The target is a PqqD family protein from an Omnitrophica bacterium, and the sequence used here may be a single domain of it. Its binding site combines a tyrosine-rich stretch of strand with a helical surface bearing leucines and acidic side chains.

Target sequence: MDLSQRYTIDKDKVTYRIIDNEAVILNLDNGYYYSLNEVGTRIWEAIDKQKDLSQILNFLKEEHQLPERQLKSDLMGLVKDLEKEELIGTYEPQQRLAGLHKITA

The binder was a 124-residue nanobody (VHH), numbered sequentially along the chain rather than by an antibody scheme.

Starting sequence: QVQLVESGGGSVQAGGSLRLSCAASGSTYSINTMAWFRQAPGKGREGVAVIQNGRIAYDAVKGRFTISQDNAKNTLYLQMNSLKPEDTAMYYCAAIASLLNPFNVDNPSFYNYWGQGTQVTVSS

Folding the sequences together gives this model.
Amino acid sequence: MDLSQRYTIDKDKVTYRIIDNEAVILNLDNGYYYSLNEVGTRIWEAIDKQKDLSQILNFLKEEHQLPERQLKSDLMGLVKDLEKEELIGTYEPQQRLAGLHKITA
Amino acid sequence: QVQLVESGGGSVQAGGSLRLSCAASGSTYSINTMAWFRQAPGKGREGVAVIQNGRIAYDAVKGRFTISQDNAKNTLYLQMNSLKPEDTAMYYCAAIASLLNPFNVDNPSFYNYWGQGTQVTVSS
């Protein structure tokens, strides 16, 4: 069930700015940088808000008149490319809270 | 899938001109970047010129080579003028089909579609 997956942006390794509705993204580890068009930027922002892929796909279907299979292909393609470039990673919820914050309480 | 087919290569004397063409077919709607790379004998592939999102994003041989594409963005051109023997190489058309647009567009590792290449030979 790939659509239930969530990804995160590690803000210690990746920084970005949105200029004219298009994201400009810098990988701080290797100095590579990228842009996204308006559609890609909407996807990027949703990932930063920790939406899962099904939520993002539904959002895209409401805004675009493209076939669902095309929107899903574009979404999965972008996620694959972002992951390849180490701009996003698998969401690891509660690991920090479960491991580290238990000790401090 | 995207298919790229180059044409227009050949042999020419130094100072001559050639015009390369690259026809793109298939699922071309997601192509954001099209480029010419070249590879001389014993060397790696190097970027020659790149169009990204309708604008020239890289041009290693400015003043002699001109990259362009038609309004449909299905055909990429490279006009090569004042050719020199060091321009001898296999010339490749390449494309990035992605929503993610790298700014390091002369890096061949970002390109997921490649043509078979067309040979350009410049004799002195």

All structures and statements about binding here come from computation, not from experiment.

The starting nanobody engaged the site through CDR3. Its L100 nestled among target Y34, L36, D81, L82, E85 and L87, while its L99 lay against target L78 and its S98 hydrogen-bonded to target D81. Binder N101 and F103 made backbone-to-backbone hydrogen bonds with target S35 and Y33, respectively. Around them, binder P102, F103, N104 and F110 covered the strand's tyrosines, Y32 to Y34. This design was the first running best, and each trial was built on and compared with the running best of the moment.

Trial 1 introduced L100Y/F103I in CDR3, and computed binding fell steeply. The complex could no longer be modelled with confidence, so the new contacts are unknown. Tyrosine may have been too large for the space leucine filled between the target's strand and helix, or isoleucine may have fitted poorly against target Y33 to S35. Neither mutation was kept.

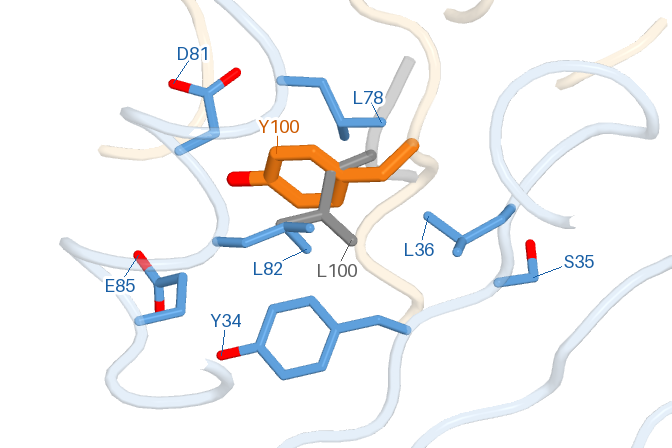
L100Y near target Y34, L36, L82 and E85, with the old side chain in gray, the new one in orange and target residues in blue. Dashes in these pictures mark polar contacts in a single prediction; the text counts only contacts that most of the models share.

Trial 2 made the single CDR3 mutation S98R, which sent computed binding far down. Serine's hydrogen bond to target D81 became a salt bridge, but the arginine also came close to the positively charged target K84. Repulsion, or the bulk of the longer side chain, probably outweighed the new pairing. A salt bridge has to be judged together with its neighbors, and S98 stayed.

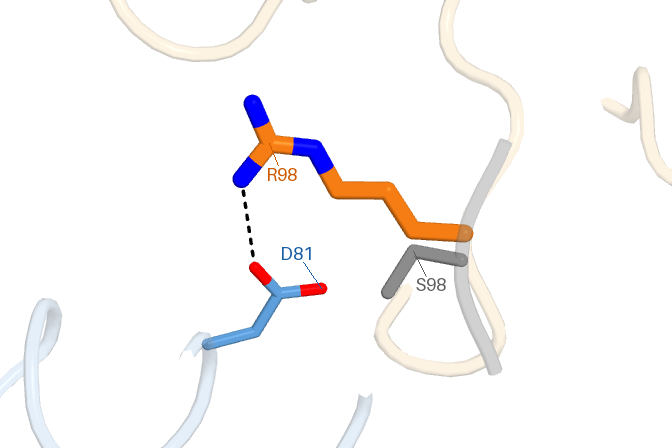
S98R beside target D81.

With N104H/F110S in CDR3, trial 3 lowered computed binding. Histidine retained asparagine's contact with target Y32 and also reached Y34. Serine, however, had no lasting hold on the target, where phenylalanine had rested against Y32, Y34 and E85. Losing that aromatic surface is the likelier cause, though the mutations were not separated. Both were dropped.

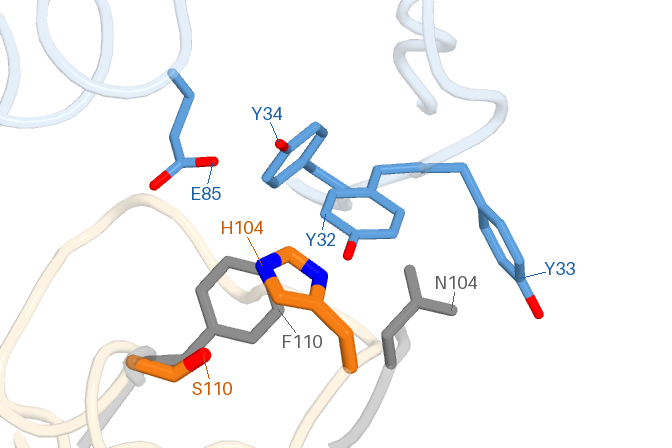
N104H/F110S with target Y32, Y33, Y34 and E85.

Trial 4 tested F103D in CDR3, and the drop in computed binding was large. The backbone hydrogen bond and contact with target Y33 survived, but contact with target Y34 and S35 did not. Elsewhere, binder N104 left target Y32 and binder Y29 met target D74. A short, charged side chain probably covers this strand poorly and is costly to shield from water. The starting design remained the running best.

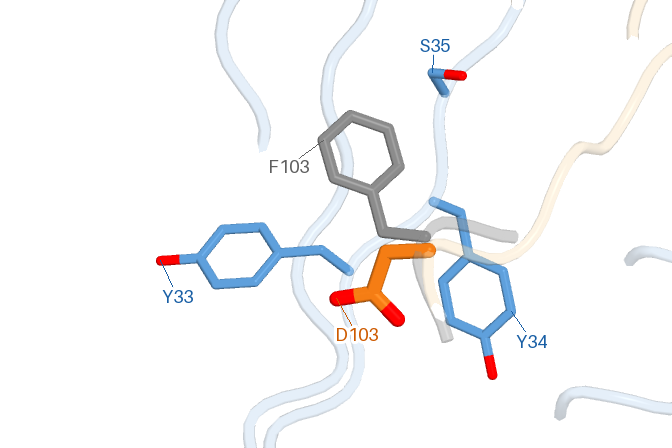
F103D against target Y33, Y34 and S35.

In trial 5, the CDR3 mutations I96R/P102V/N104G took computed binding sharply down. Position 96 had no consistent target contact before or after. Valine still touched target Y34 as proline had, but glycine only grazed target Y32. Binder F110 lost target Y34, although binder N101 gained a hydrogen bond and closer contact with target S35. Removing a proline while adding a glycine may have loosened the loop. The set was discarded.

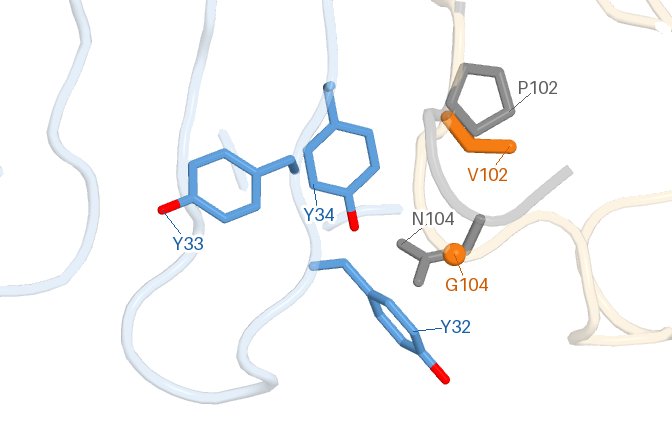
P102V/N104G alongside target Y32, Y33 and Y34.

Trial 6 made S109R in CDR3, and computed binding went up. Serine had only brushed target K84, whereas arginine lay against target Y32 and formed a salt bridge with target E85. Arginine likely suits this spot because it can offer a flat surface to a tyrosine and a positive charge to a glutamate. Unlike at position 98, no nearby like charge was evident. This design became the running best.

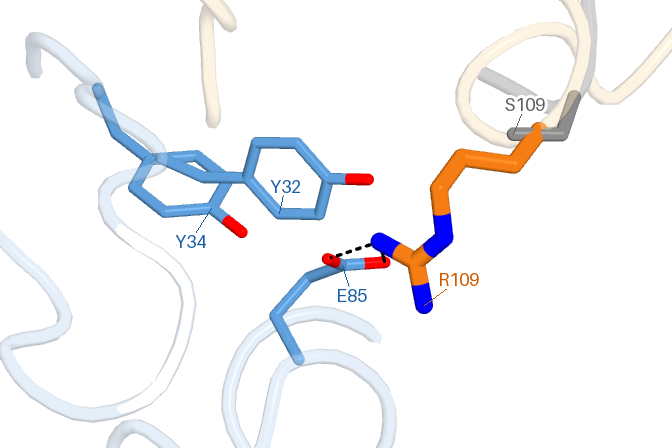
S109R with target Y32, Y34 and E85.

Computed binding plunged in trial 7, which combined F103E/F110S in CDR3. No reliable binding arrangement emerged, leaving no new contacts to inspect. Both phenylalanines had covered the target's tyrosines, and the result was consistent with the earlier losses involving an acid at 103 or serine at 110. The running best was unchanged.

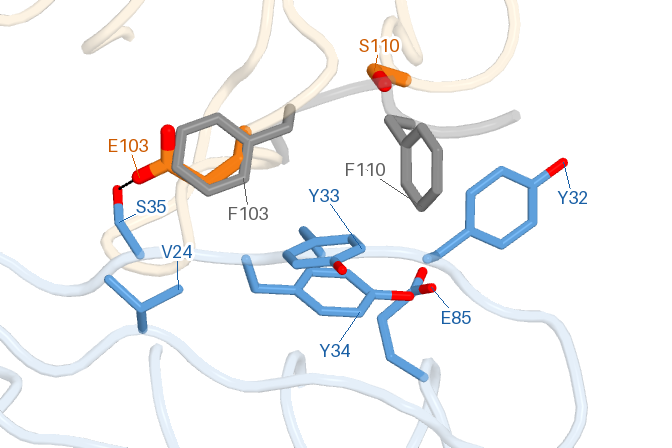
F103E/F110S near target Y32, Y33, Y34 and E85.

Trial 8 brought P102G/F103L/N107D into CDR3, and computed binding went down a long way. Leucine reproduced phenylalanine's contacts with target Y33 to S35, and aspartate kept the hydrogen bond that binder N107 made to target Y32. The visible change was at 102, where proline's contact with target Y34 gave way to a faint touch on Y33 and Y34. Lost packing and rigidity are plausible causes, but the added negative charge could also have mattered. None was retained.

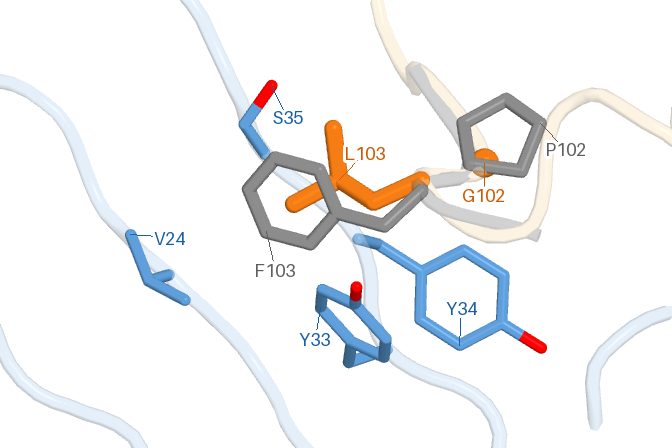
P102G/F103L beside target Y33, Y34 and S35.

Trial 9 joined Y29R in CDR1 to N101I/F103M in CDR3, raising computed binding. Where tyrosine had skimmed target Q70, arginine settled against it and made a salt bridge with target D74. Isoleucine preserved the backbone hydrogen bond to target S35. Methionine preserved the one to target Y33 and still covered Y33 and Y34, though no longer S35. The salt bridge was the most visible gain, but no mutation can be credited alone. All three entered the running best.

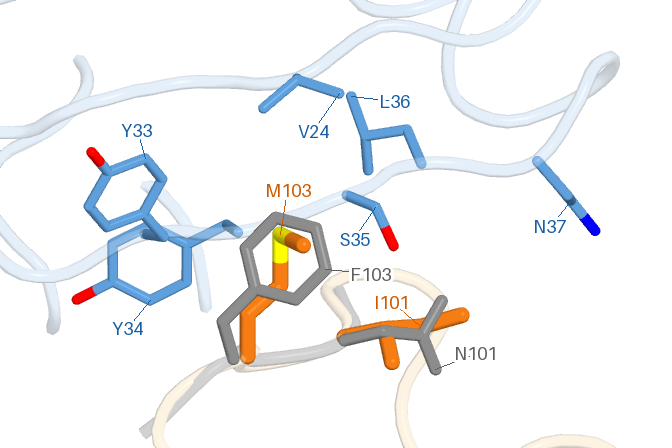
N101I/F103M along target Y33 to N37.

For trial 10, with L99F/N107T/F110L in CDR3, computed binding declined. Phenylalanine at 99 touched target D74 and L78, as leucine by then did, and threonine at 107 firmed up a marginal contact with target Y32. Leucine at 110 held target Y32 but gave up Y34 and E85. This suggested that hydrophobicity at 110 was not enough without the ring's breadth, although the other mutations may have contributed. The set was not carried forward.

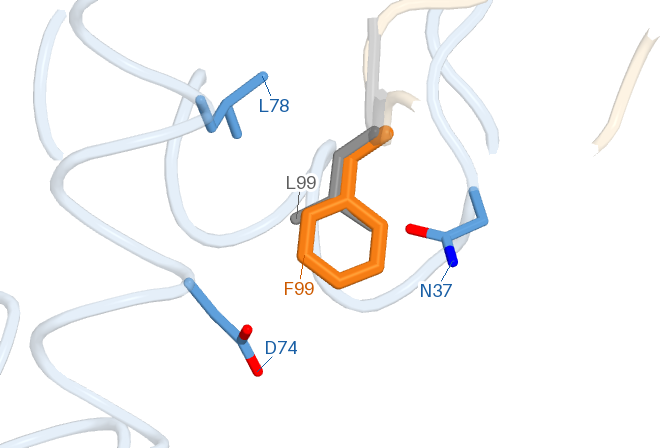
L99F with target N37, D74 and L78.

Trial 11 paired S30R in CDR1 with N53L in CDR2, and computed binding rose. Serine had not engaged the target consistently, but arginine joined binder R29 in pairing with target D74. Position 53 had no stable target contact in either form, while binder I101 now leaned on target S35. Extra positive charge facing the acidic helix is the simplest explanation, though an indirect effect of N53L remains possible. The pair was adopted into the running best.

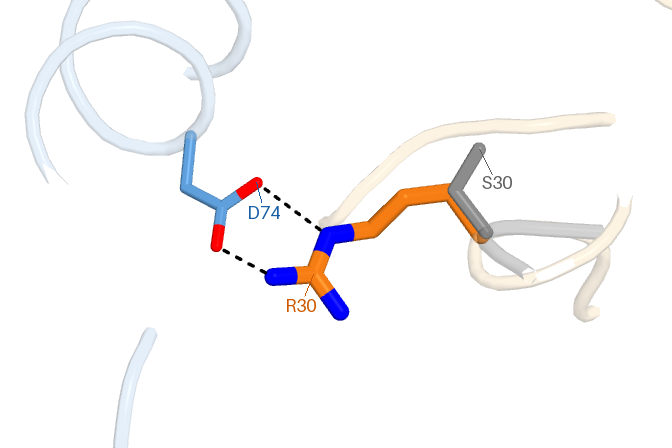
S30R next to target D74.

I101F in CDR3, the only mutation in trial 12, brought computed binding down. Phenylalanine kept the backbone hydrogen bond and contact with target S35 and extended to target L36 and N37. Binder R30 also gained a hydrogen bond to target S73. These added contacts do not explain the decline, and they show that touching more of the target need not improve a prediction. Isoleucine stayed.

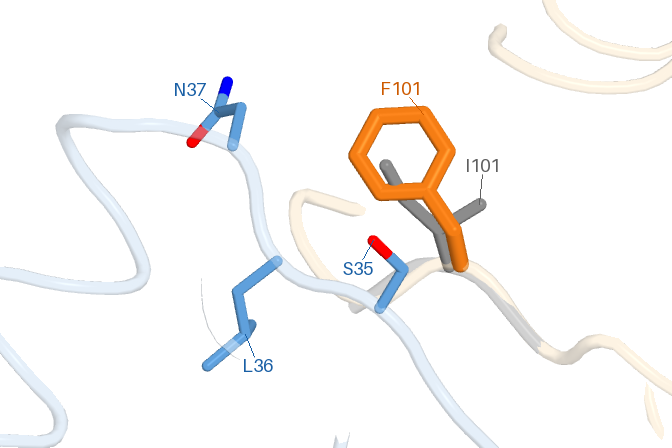
I101F beside target S35, L36 and N37.

Trial 13 tried N104I in CDR3 and left computed binding about level. In the running best, asparagine touched target Y32 and Y33 and hydrogen-bonded to the Y33 backbone. Isoleucine kept only the Y32 contact, and binder I101 lost its side-chain contact with target S35. Either those interactions were worth little or the greasier side chain compensated for them. N104 was retained.

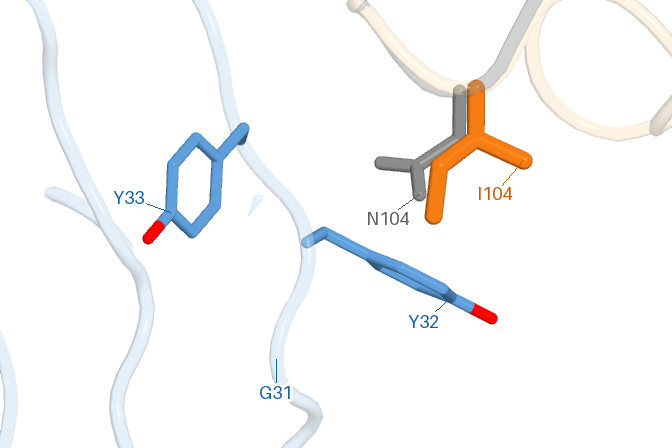
N104I near target G31, Y32 and Y33.

Trial 14 combined R29F in CDR1 with I101N/P102I in CDR3, and computed binding dropped heavily. Phenylalanine gave up arginine's contact with target Q70 and its salt bridge with target D74. The restored asparagine kept its hold on target S35 and added a hydrogen bond. Isoleucine at 102 still met target Y34, but binder F110 lost that tyrosine, as it had when P102V was present. The missing charge and a shifted loop could both have contributed, and the running best stood.

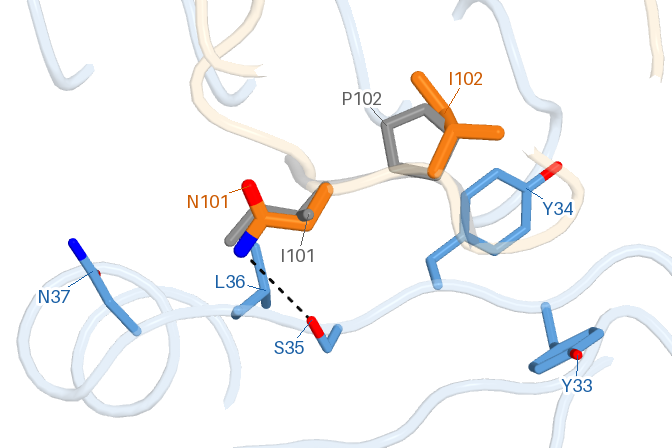
I101N/P102I along target Y33 to N37.

A large fall in computed binding followed P102N/R109M, the CDR3 mutations of trial 15. Asparagine stayed in touch with target Y34, but methionine lost both arginine's contact with target Y32 and its salt bridge with target E85. Binder N104 also slipped off target Y33. Since arginine at 109 had helped on its own, its removal probably accounted for part of the loss, with the proline replacement possibly adding to it. Neither mutation was kept.

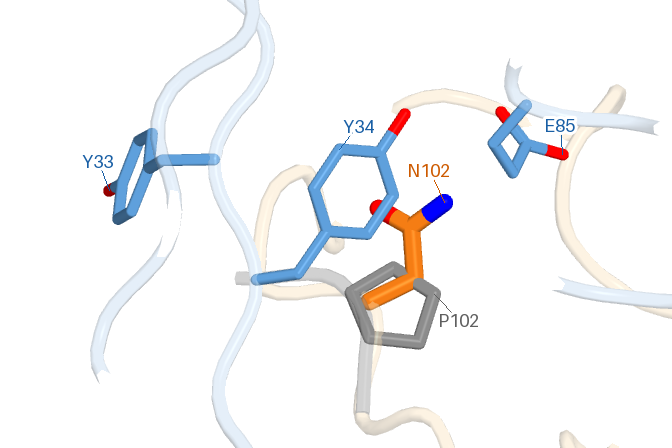
P102N with target Y33, Y34 and E85.

Trial 16 made M103H in CDR3, with essentially no change in computed binding. Histidine maintained the backbone hydrogen bond to target Y33 and the contacts with Y33 and Y34, and it added contact and a hydrogen bond with target S35. Binder N107 also hydrogen-bonded to target Y32. The new polar bonds may have only repaid the cost of removing those groups from water. Methionine stayed.

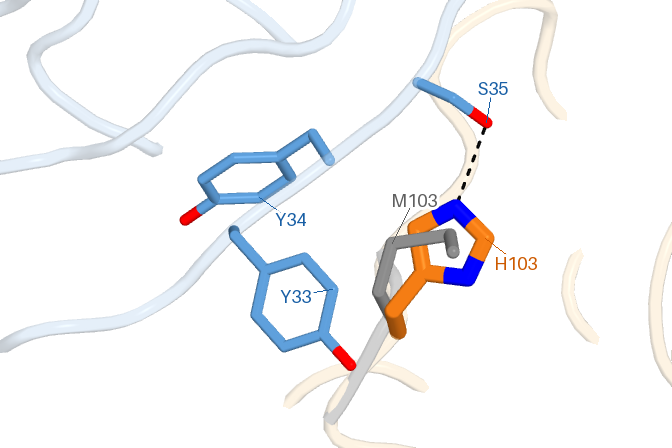
M103H against target Y33, Y34 and S35.

The overall best was the design from trial 11, carrying Y29R/S30R/N53L/N101I/F103M/S109R. Its computed binding was far above the starting design's, and its interface was predicted with confidence.

Final sequence: QVQLVESGGGSVQAGGSLRLSCAASGSTRRINTMAWFRQAPGKGREGVAVIQLGRIAYDAVKGRFTISQDNAKNTLYLQMNSLKPEDTAMYYCAAIASLLIPMNVDNPRFYNYWGQGTQVTVSS

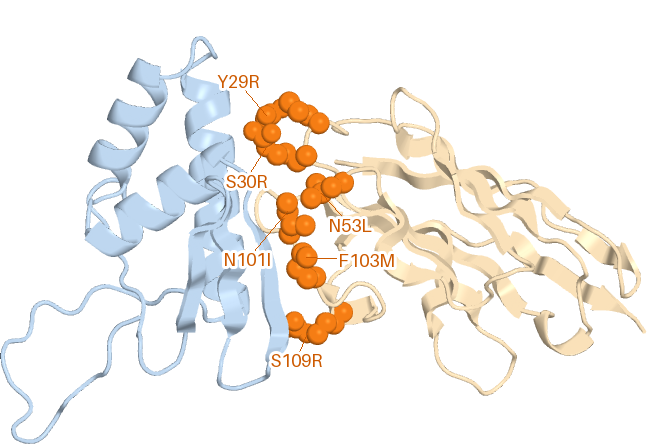
The whole final complex, with the target in pale blue, the binder in pale orange and the side chains that differ from the start as orange spheres.

For this target, the predictions favor a CDR3 that runs along the tyrosine-rich strand, with binder positions 101 and 103 making backbone hydrogen bonds to target S35 and Y33. They favor leucine at binder 100 between strand and helix, proline at 102 against target Y34, and phenylalanine at 110 across target Y32, Y34 and E85, although these residues were only ever replaced alongside other mutations. Binder 103 appears to need a sizable uncharged side chain, such as phenylalanine, methionine or histidine. Isoleucine was preferred to phenylalanine at binder 101, while 104 accepted asparagine or isoleucine.

Around that core, the predictions favor arginine at binder 109 facing target E85 and Y32, and arginines at binder 29 and 30 facing target D74. They argue against an acid at binder 103, against shrinking the side chain at 110, and against arginine at 98, where a small serine reached target D81 without bringing a positive charge near target K84.